# Mutating a minibinder against a Streptomyces SGNH esterase

The target was an SGNH hydrolase-type esterase domain-containing protein from Streptomyces.

Target sequence: MNGAPLPERHDSHPDTRGGDPTSLADAPWQRFVVLGDSGARSRGSSRKCSGSGPWADQVAEALRSPRPDLAYLNLSRADHSAAQVRAKQLAKALAFRGDLAAVVAGGREALREPFDVDATEAELHRIVGALRDSGADVITLGLYGPSLSAPVAAERGSGPQQRLRLLAERTRALALRHGAFHVDMVRERDGRRTDVGDAAVAAAVIRRLVAHLDVTQAA

Starting minibinder: MRRVSLRYYESLEEFEREVLRLARGDRSIELNIEIDEDDEDAYDRVEDFLIRLARNHPLYTPLQPRRRR

All structures, and every verdict on whether a mutation helped, hurt or left binding alone, came from computation rather than measurement.

## Trial 1: A54S

Binder A54, in helix 2, lay against target F96 and made a backbone hydrogen bond to target R31. Changing it to serine was predicted to improve binding, and the variant became the parent.

S54 kept both contacts and added a side-chain hydrogen bond to R31, while binder D48 gained a salt bridge with target K92. Serine probably suited the site by offering a hydroxyl with little extra bulk.

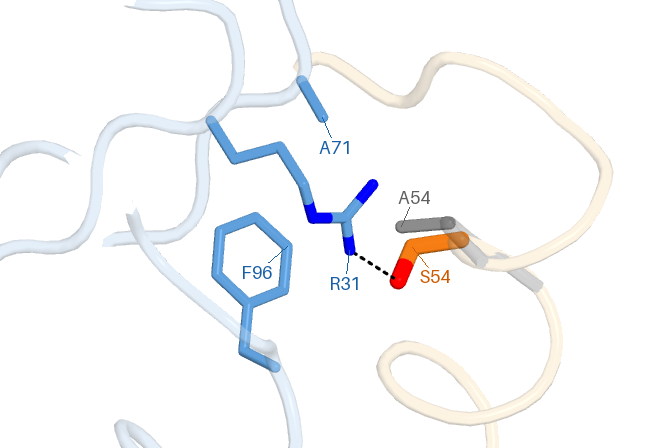
A54S beside target R31, A71 and F96, with the old side chain gray, the new one orange and target residues blue. Dashes in these pictures mark polar contacts in a single prediction; the discussion ignores those that don't recur across predictions.

## Trial 2: P65G

Binder P65, in strand 3, only grazed target R41. With glycine there, the modelled interaction was essentially unchanged, and the parent stayed.

G65 made no lasting contact with the target, so the proline ring seemed to have contributed little.

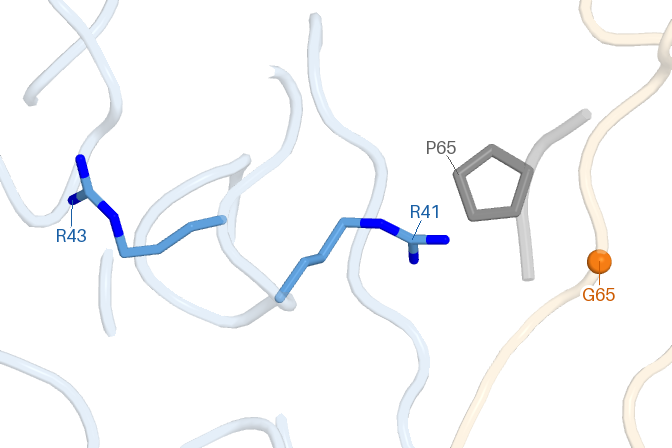
P65G near target R41 and R43.

## Trial 3: E37K+I51N

Binder E37, in a loop, made a backbone hydrogen bond to target R77, and I51, in helix 2, nestled among target L73, K92, A95 and F96. The pair was predicted to impair binding severely and was dropped.

No reliable binding pose emerged. Lysine may have been repelled by R77, and asparagine would have put a polar amide into a largely hydrophobic patch. Either could have been responsible.

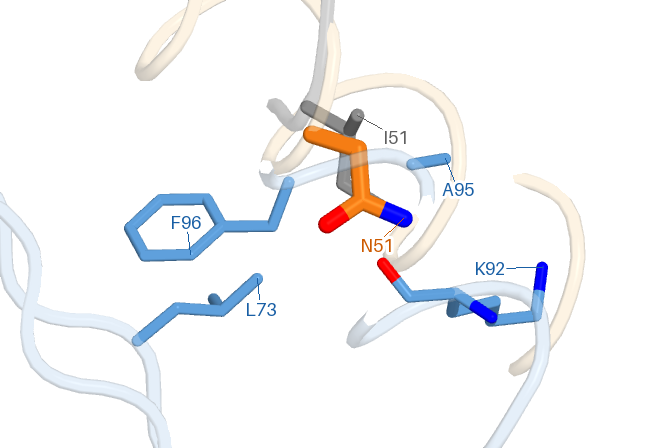
I51N overlaid on the parent's pose, with target L73, K92, A95 and F96.

## Trial 4: R55E+Y60Q

Binder R55, in helix 2, sat near the like charge of target R97, while Y60, in strand 3, lightly brushed target L70 and Y72. Expected affinity hardly moved, so the parent was kept.

The pose shifted. E55 formed a salt bridge with R97, Q60 skimmed target R64, and binder L59 gained a backbone hydrogen bond to R64. Turning repulsion into attraction brought no net benefit, perhaps because exposed salt bridges are worth little, or because losing the tyrosine offset it.

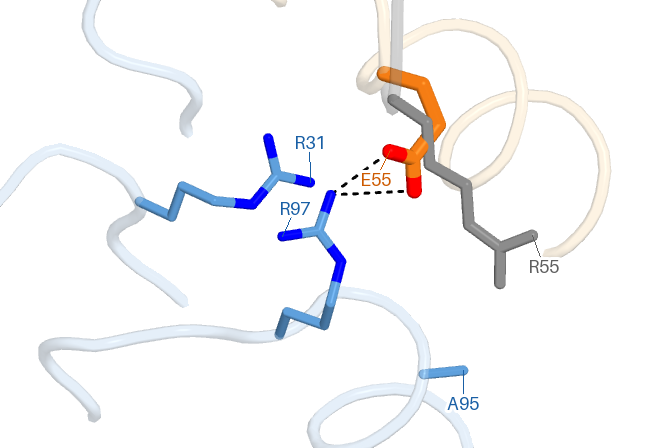
R55E with target R31, A95 and R97.

## Trial 5: E40R+R55Y

Both positions lay in binder helix 2, where E40 formed a salt bridge with target R77 and R55 was close to target R97. The modelled interface deteriorated sharply, and neither mutation was retained.

The variant could not be placed on the target with confidence. E40R would have set one arginine against another, which made it the likelier culprit, although a contribution from the tyrosine could not be excluded.

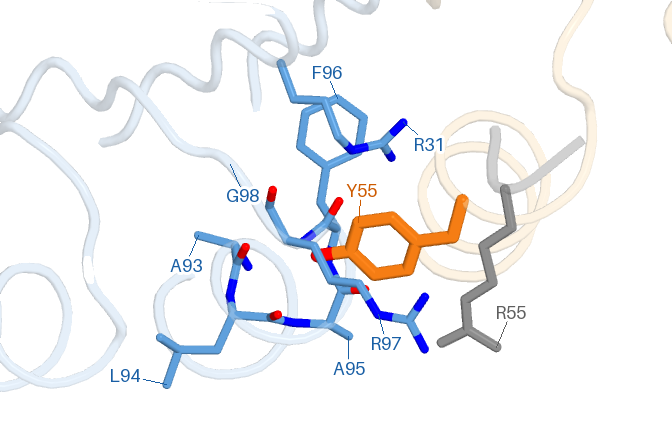
R55Y overlaid on the parent's pose, with target R31 and the stretch from A93 to G98.

## Trial 6: E47R

Binder E47, in helix 2, rested against target L75 and K92 and formed a salt bridge with the lysine. Arginine was expected to reduce affinity drastically and was rejected.

There was no trustworthy pose to inspect. A long, positive side chain beside K92 probably brought both repulsion and crowding.

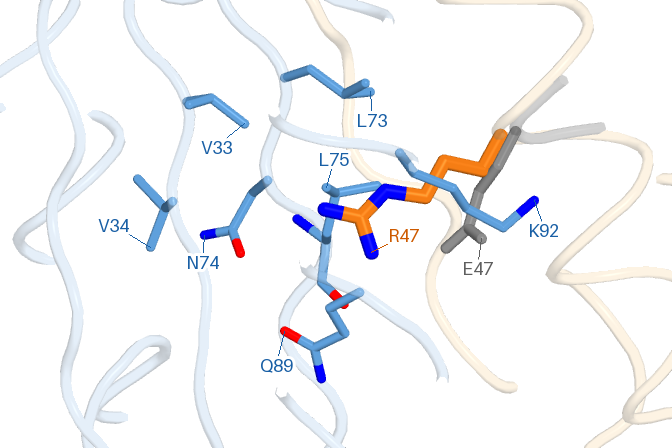
E47R overlaid on the parent's pose, with target residues including L73, L75, Q89 and K92.

## Trial 7: M1Q+T61F

Binder M1, at the N-terminus, leaned on target R64, and T61, in strand 3, made only glancing contact with target Y72. Predicted binding stayed about level, and the parent remained.

Q1 had no persistent partner, whereas F61 lay against R64 and Y72. The loss and gain may have cancelled, or neither may have mattered much.

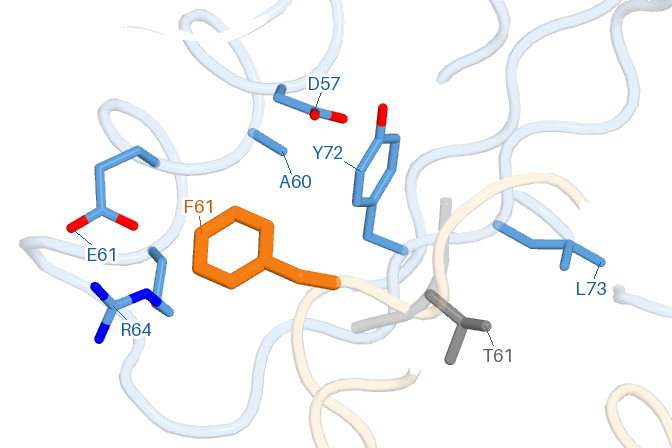
T61F with target residues including D57, R64 and Y72.

## Trial 8: Y43H+I51Q

In binder helix 2, Y43 lay against target R77, and I51 contacted target L73, K92, A95 and F96. The modelled interaction became far weaker, and the pair was discarded.

No convincing pose was found. Both variants with an amide at position 51 had now fared badly, suggesting a need for a hydrophobic side chain. Each carried a second mutation, however, and here the smaller histidine may also have covered R77 less well.

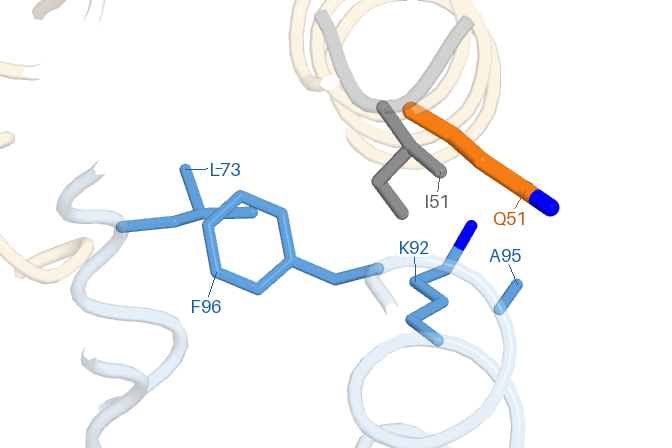
I51Q overlaid on the parent's pose, with target L73, K92, A95 and F96.

## Trial 9: E47H

Binder E47 still touched target L75 and held its salt bridge to target K92. Histidine was predicted to improve binding greatly, and this variant became the parent.

H47 lay against both residues without the salt bridge, and the pose shifted. Binder E40 gained a hydrogen bond to target H80, binder T61 gained one to the backbone of target Y72, and binder L63 settled against target R41. Binder R55 was no longer close to target R97.

Position 47 evidently did not need a negative charge. A compact, mostly neutral ring probably fitted beside L75 without repelling K92 as arginine would, allowing the binder to seat better.

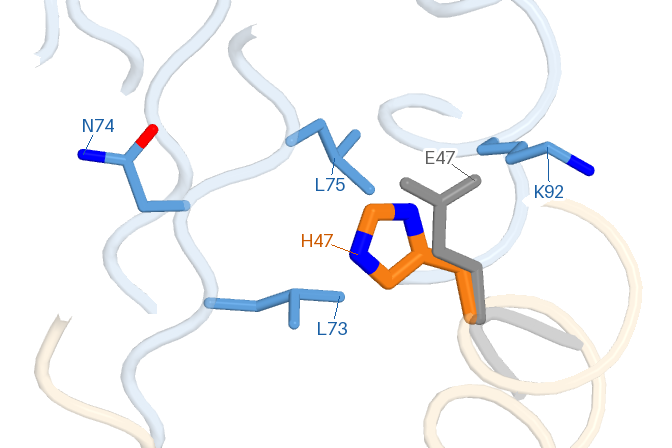
E47H with target L73, N74, L75 and K92.

## Trial 10: D48W+L59A

Binder D48, in helix 2, formed a salt bridge with target K92, and L59, in strand 3, was hydrogen-bonded to target Y72, backbone to backbone. Together the mutations were expected to reduce affinity, so they were left behind.

W48 lay against K92 and target A95, but A59 had no stable contact. The pose moved: binder H47 gained a hydrogen bond to K92, while binder R27 and P58 lost target D69 and binder M1 lost target R64. The added aromatic surface apparently did not make up for the lost salt bridge and loosened strand pairing, though the two mutations were not tested separately.

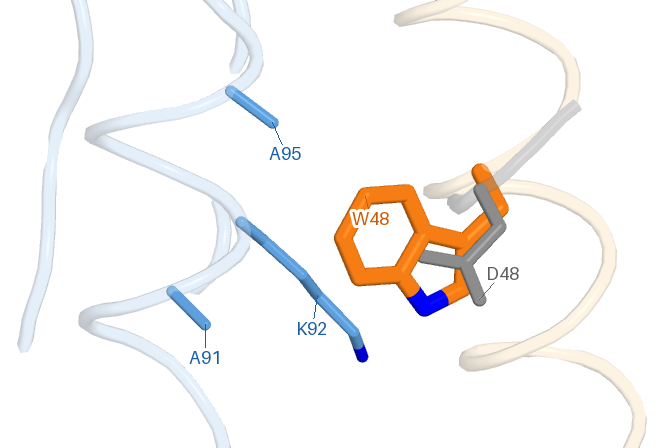
D48W with target A91, K92 and A95.

## Trial 11: T61A

Binder T61 now hydrogen-bonded to the backbone of target Y72 through both its own backbone and its hydroxyl. With alanine the modelled interface deteriorated, and threonine was kept.

A61 preserved only the backbone bond. Binder Q64 also lost its contacts with target P54 and D57, although binder P65 reached target R41. The hydroxyl probably helped secure the strand. Phenylalanine had been tolerated in trial 7, but that was before this bond formed, and it supplied packing of its own.

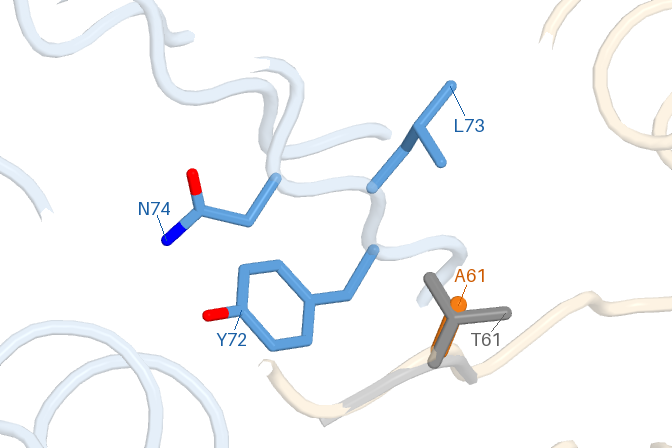
T61A with target Y72, L73 and N74.

## Trial 12: L63F

Binder L63, in strand 3, fitted against target R41, P54 and N74 and made a backbone hydrogen bond to target D57. Phenylalanine was predicted to impair binding markedly and was not adopted.

F63 kept P54, N74 and D57, and exchanged R41 for target S38 and G53. Elsewhere, binder E40 lost its hydrogen bond to target H80, the T61 hydroxyl lost target Y72, and binder Q64 left P54. The larger ring may have been accommodated only at the expense of the surrounding fit.

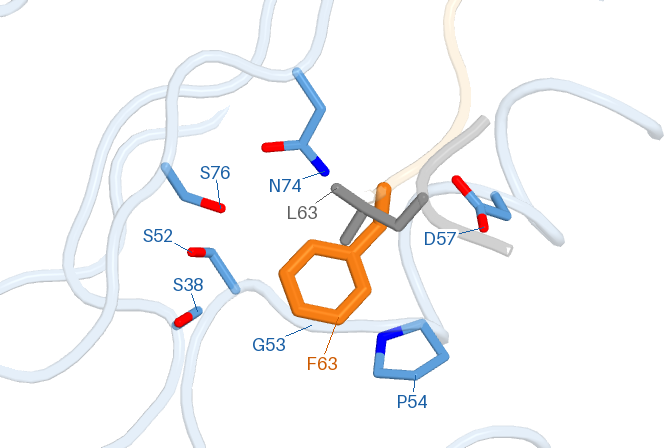
L63F with target residues including S38, G53, P54, D57 and N74.

## Trial 13: Y60F

Binder Y60 now lay among target A60, R64, L70 and Y72 and hydrogen-bonded to both the side chain and backbone of target E61. Removing its hydroxyl made the modelled interaction weaker, so the parent stood.

F60 kept most of the packing but lost L70 and the hydrogen bonds. Binder L63 and Q64 also lost contacts, and binder E30 came near the like charge of E61. The hydroxyl seemed to help position the strand in this parent.

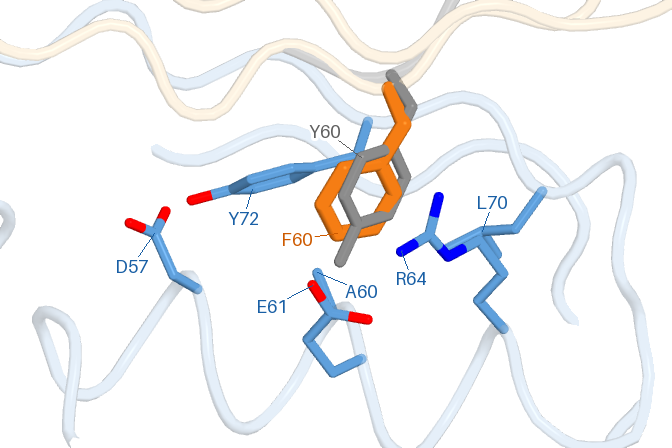
Y60F with target D57, A60, E61, R64, L70 and Y72.

## Trial 14: S28R

Binder S28, in strand 2, scarcely reached target P68. Arginine was expected to reduce affinity and was not carried forward.

R28 hydrogen-bonded to the P68 backbone but approached the positive target R64. The pose shifted, and although binder R55 gained a hydrogen bond to the backbone of target A95, binder M1, R27 and Y60 each lost an interaction. The long side chain may have disturbed more than it added.

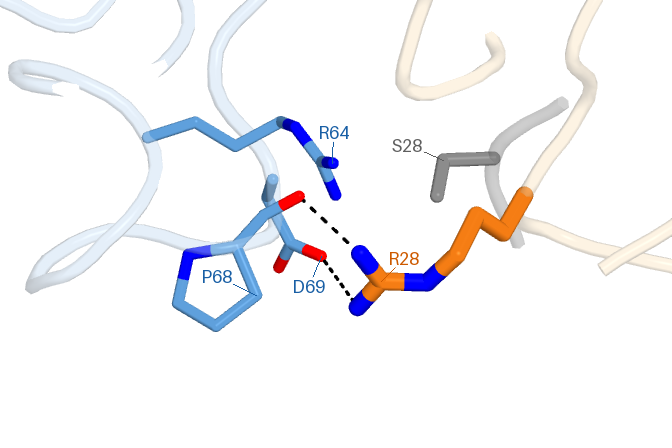
S28R with target R64, P68 and D69.

## Trial 15: S28R+Y43W

Here the mutation of binder S28, at the fringe of target P68, was combined with one at Y43, which lay against target R77. The pair was predicted to impair binding, leaving the parent in place.

W43 kept the R77 contact. This time R28 lay against P68 and target D69, forming a salt bridge with the latter, so repulsion from R64 could not explain both arginine results. Binder Q64 lost its backbone hydrogen bond to target D57, and binder R55 again neared target R97. Disruption elsewhere was a possible common cause, but the contacts gave no firm answer.

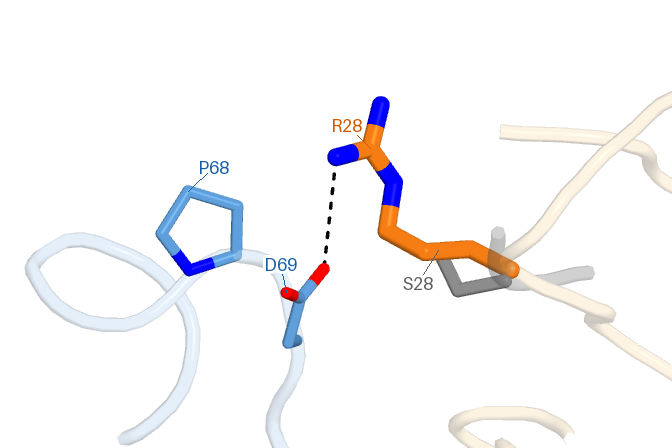
S28R with target P68 and D69.

## Trial 16: Y43W+Y60F

Binder Y43 covered target R77, while binder Y60 combined aromatic packing with hydrogen bonds to target E61. The modelled interface was about as good as before, and the parent was retained.

W43 stayed on R77, and F60 contacted target A60, E61, R64, L70 and Y72 without hydrogen bonding. Since Y60F alone had been unfavorable, tryptophan apparently compensated, though its contacts did not show how. The hydroxyl at position 60 was therefore dispensable in some settings.

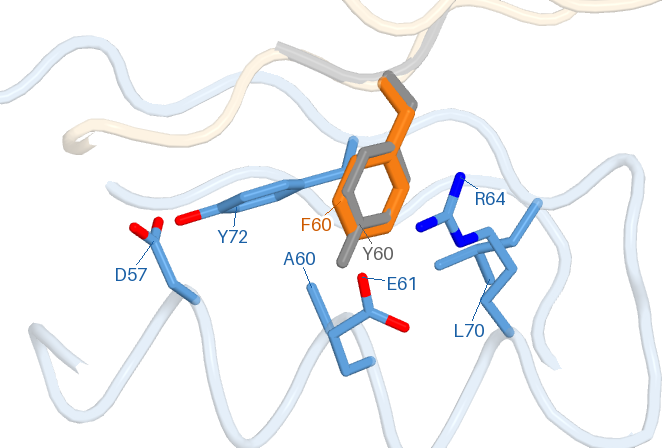
Y60F with target D57, A60, E61, R64, L70 and Y72.

## Trial 17: P58I+P62Q

Both prolines lay in binder strand 3, with P58 against target D69 and P62 just brushing target D57 and Y72. Replacing them was expected to enhance affinity, and both mutations were kept.

I58 contacted target A71 as well as D69, and Q62 settled against D57. Binder D44 gained a salt bridge with target K88, while the binder's M1, R27 and H47 lost their contacts with target R64, D69 and K92, respectively. Proline lacks a backbone NH and suits strands poorly, so the gain may have reflected a more regular strand as well as better packing. Neither mutation could be credited alone.

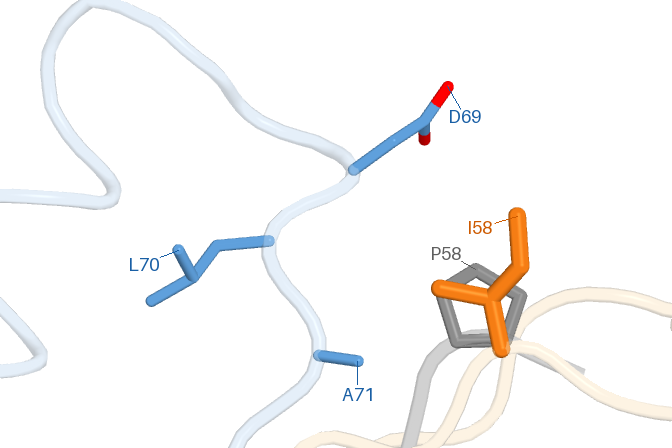
P58I with target D69, L70 and A71.

## The final design

The best design carried E47H+A54S+P58I+P62Q. Its modelled interaction was far stronger than that of the starting design, and its interface was predicted with confidence.

Final sequence: MRRVSLRYYESLEEFEREVLRLARGDRSIELNIEIDEDDEDAYDRVHDFLIRLSRNHILYTQLQPRRRR

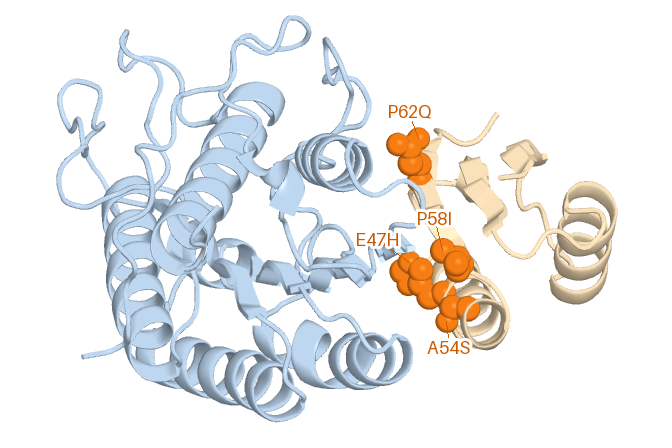
The final complex, with the target pale blue, the binder pale orange and side chains that differ from the start as orange spheres.

## What the target wanted

The predictions favored a helix and a strand working together. On binder helix 2, the acidic E40, D44 and D48 met target R77, K88 and K92, and an aromatic residue at 43 covered R77. Hydrophobic L50 and I51 lay against target L73, K92 and A95, although the case for I51 rested on paired mutations. Histidine at 47 gave the largest predicted gain and ended up touching target L75 and hydrogen-bonding to the backbone of target N74. Serine was preferred to alanine at 54, beside target F96, though its bonds to target R31 were absent from the final model.

On binder strand 3, the predictions favored backbone pairing of L59 and T61 with target Y72, reinforced by the threonine hydroxyl. Position 60 suited an aromatic ring, with tyrosine the safer choice for reaching target E61. Leucine was preferred at 63, and isoleucine at 58 together with glutamine at 62 did better than the prolines.

The predictions argued against arginine at binder positions 28 and 47, alanine at 61 and phenylalanine at 63. Less certainly, they disfavored positive charges facing target R77, polar amides at binder position 51, and D48W combined with L59A. An extra salt bridge or a larger side chain was no guarantee of better predicted binding, particularly when contacts elsewhere were lost.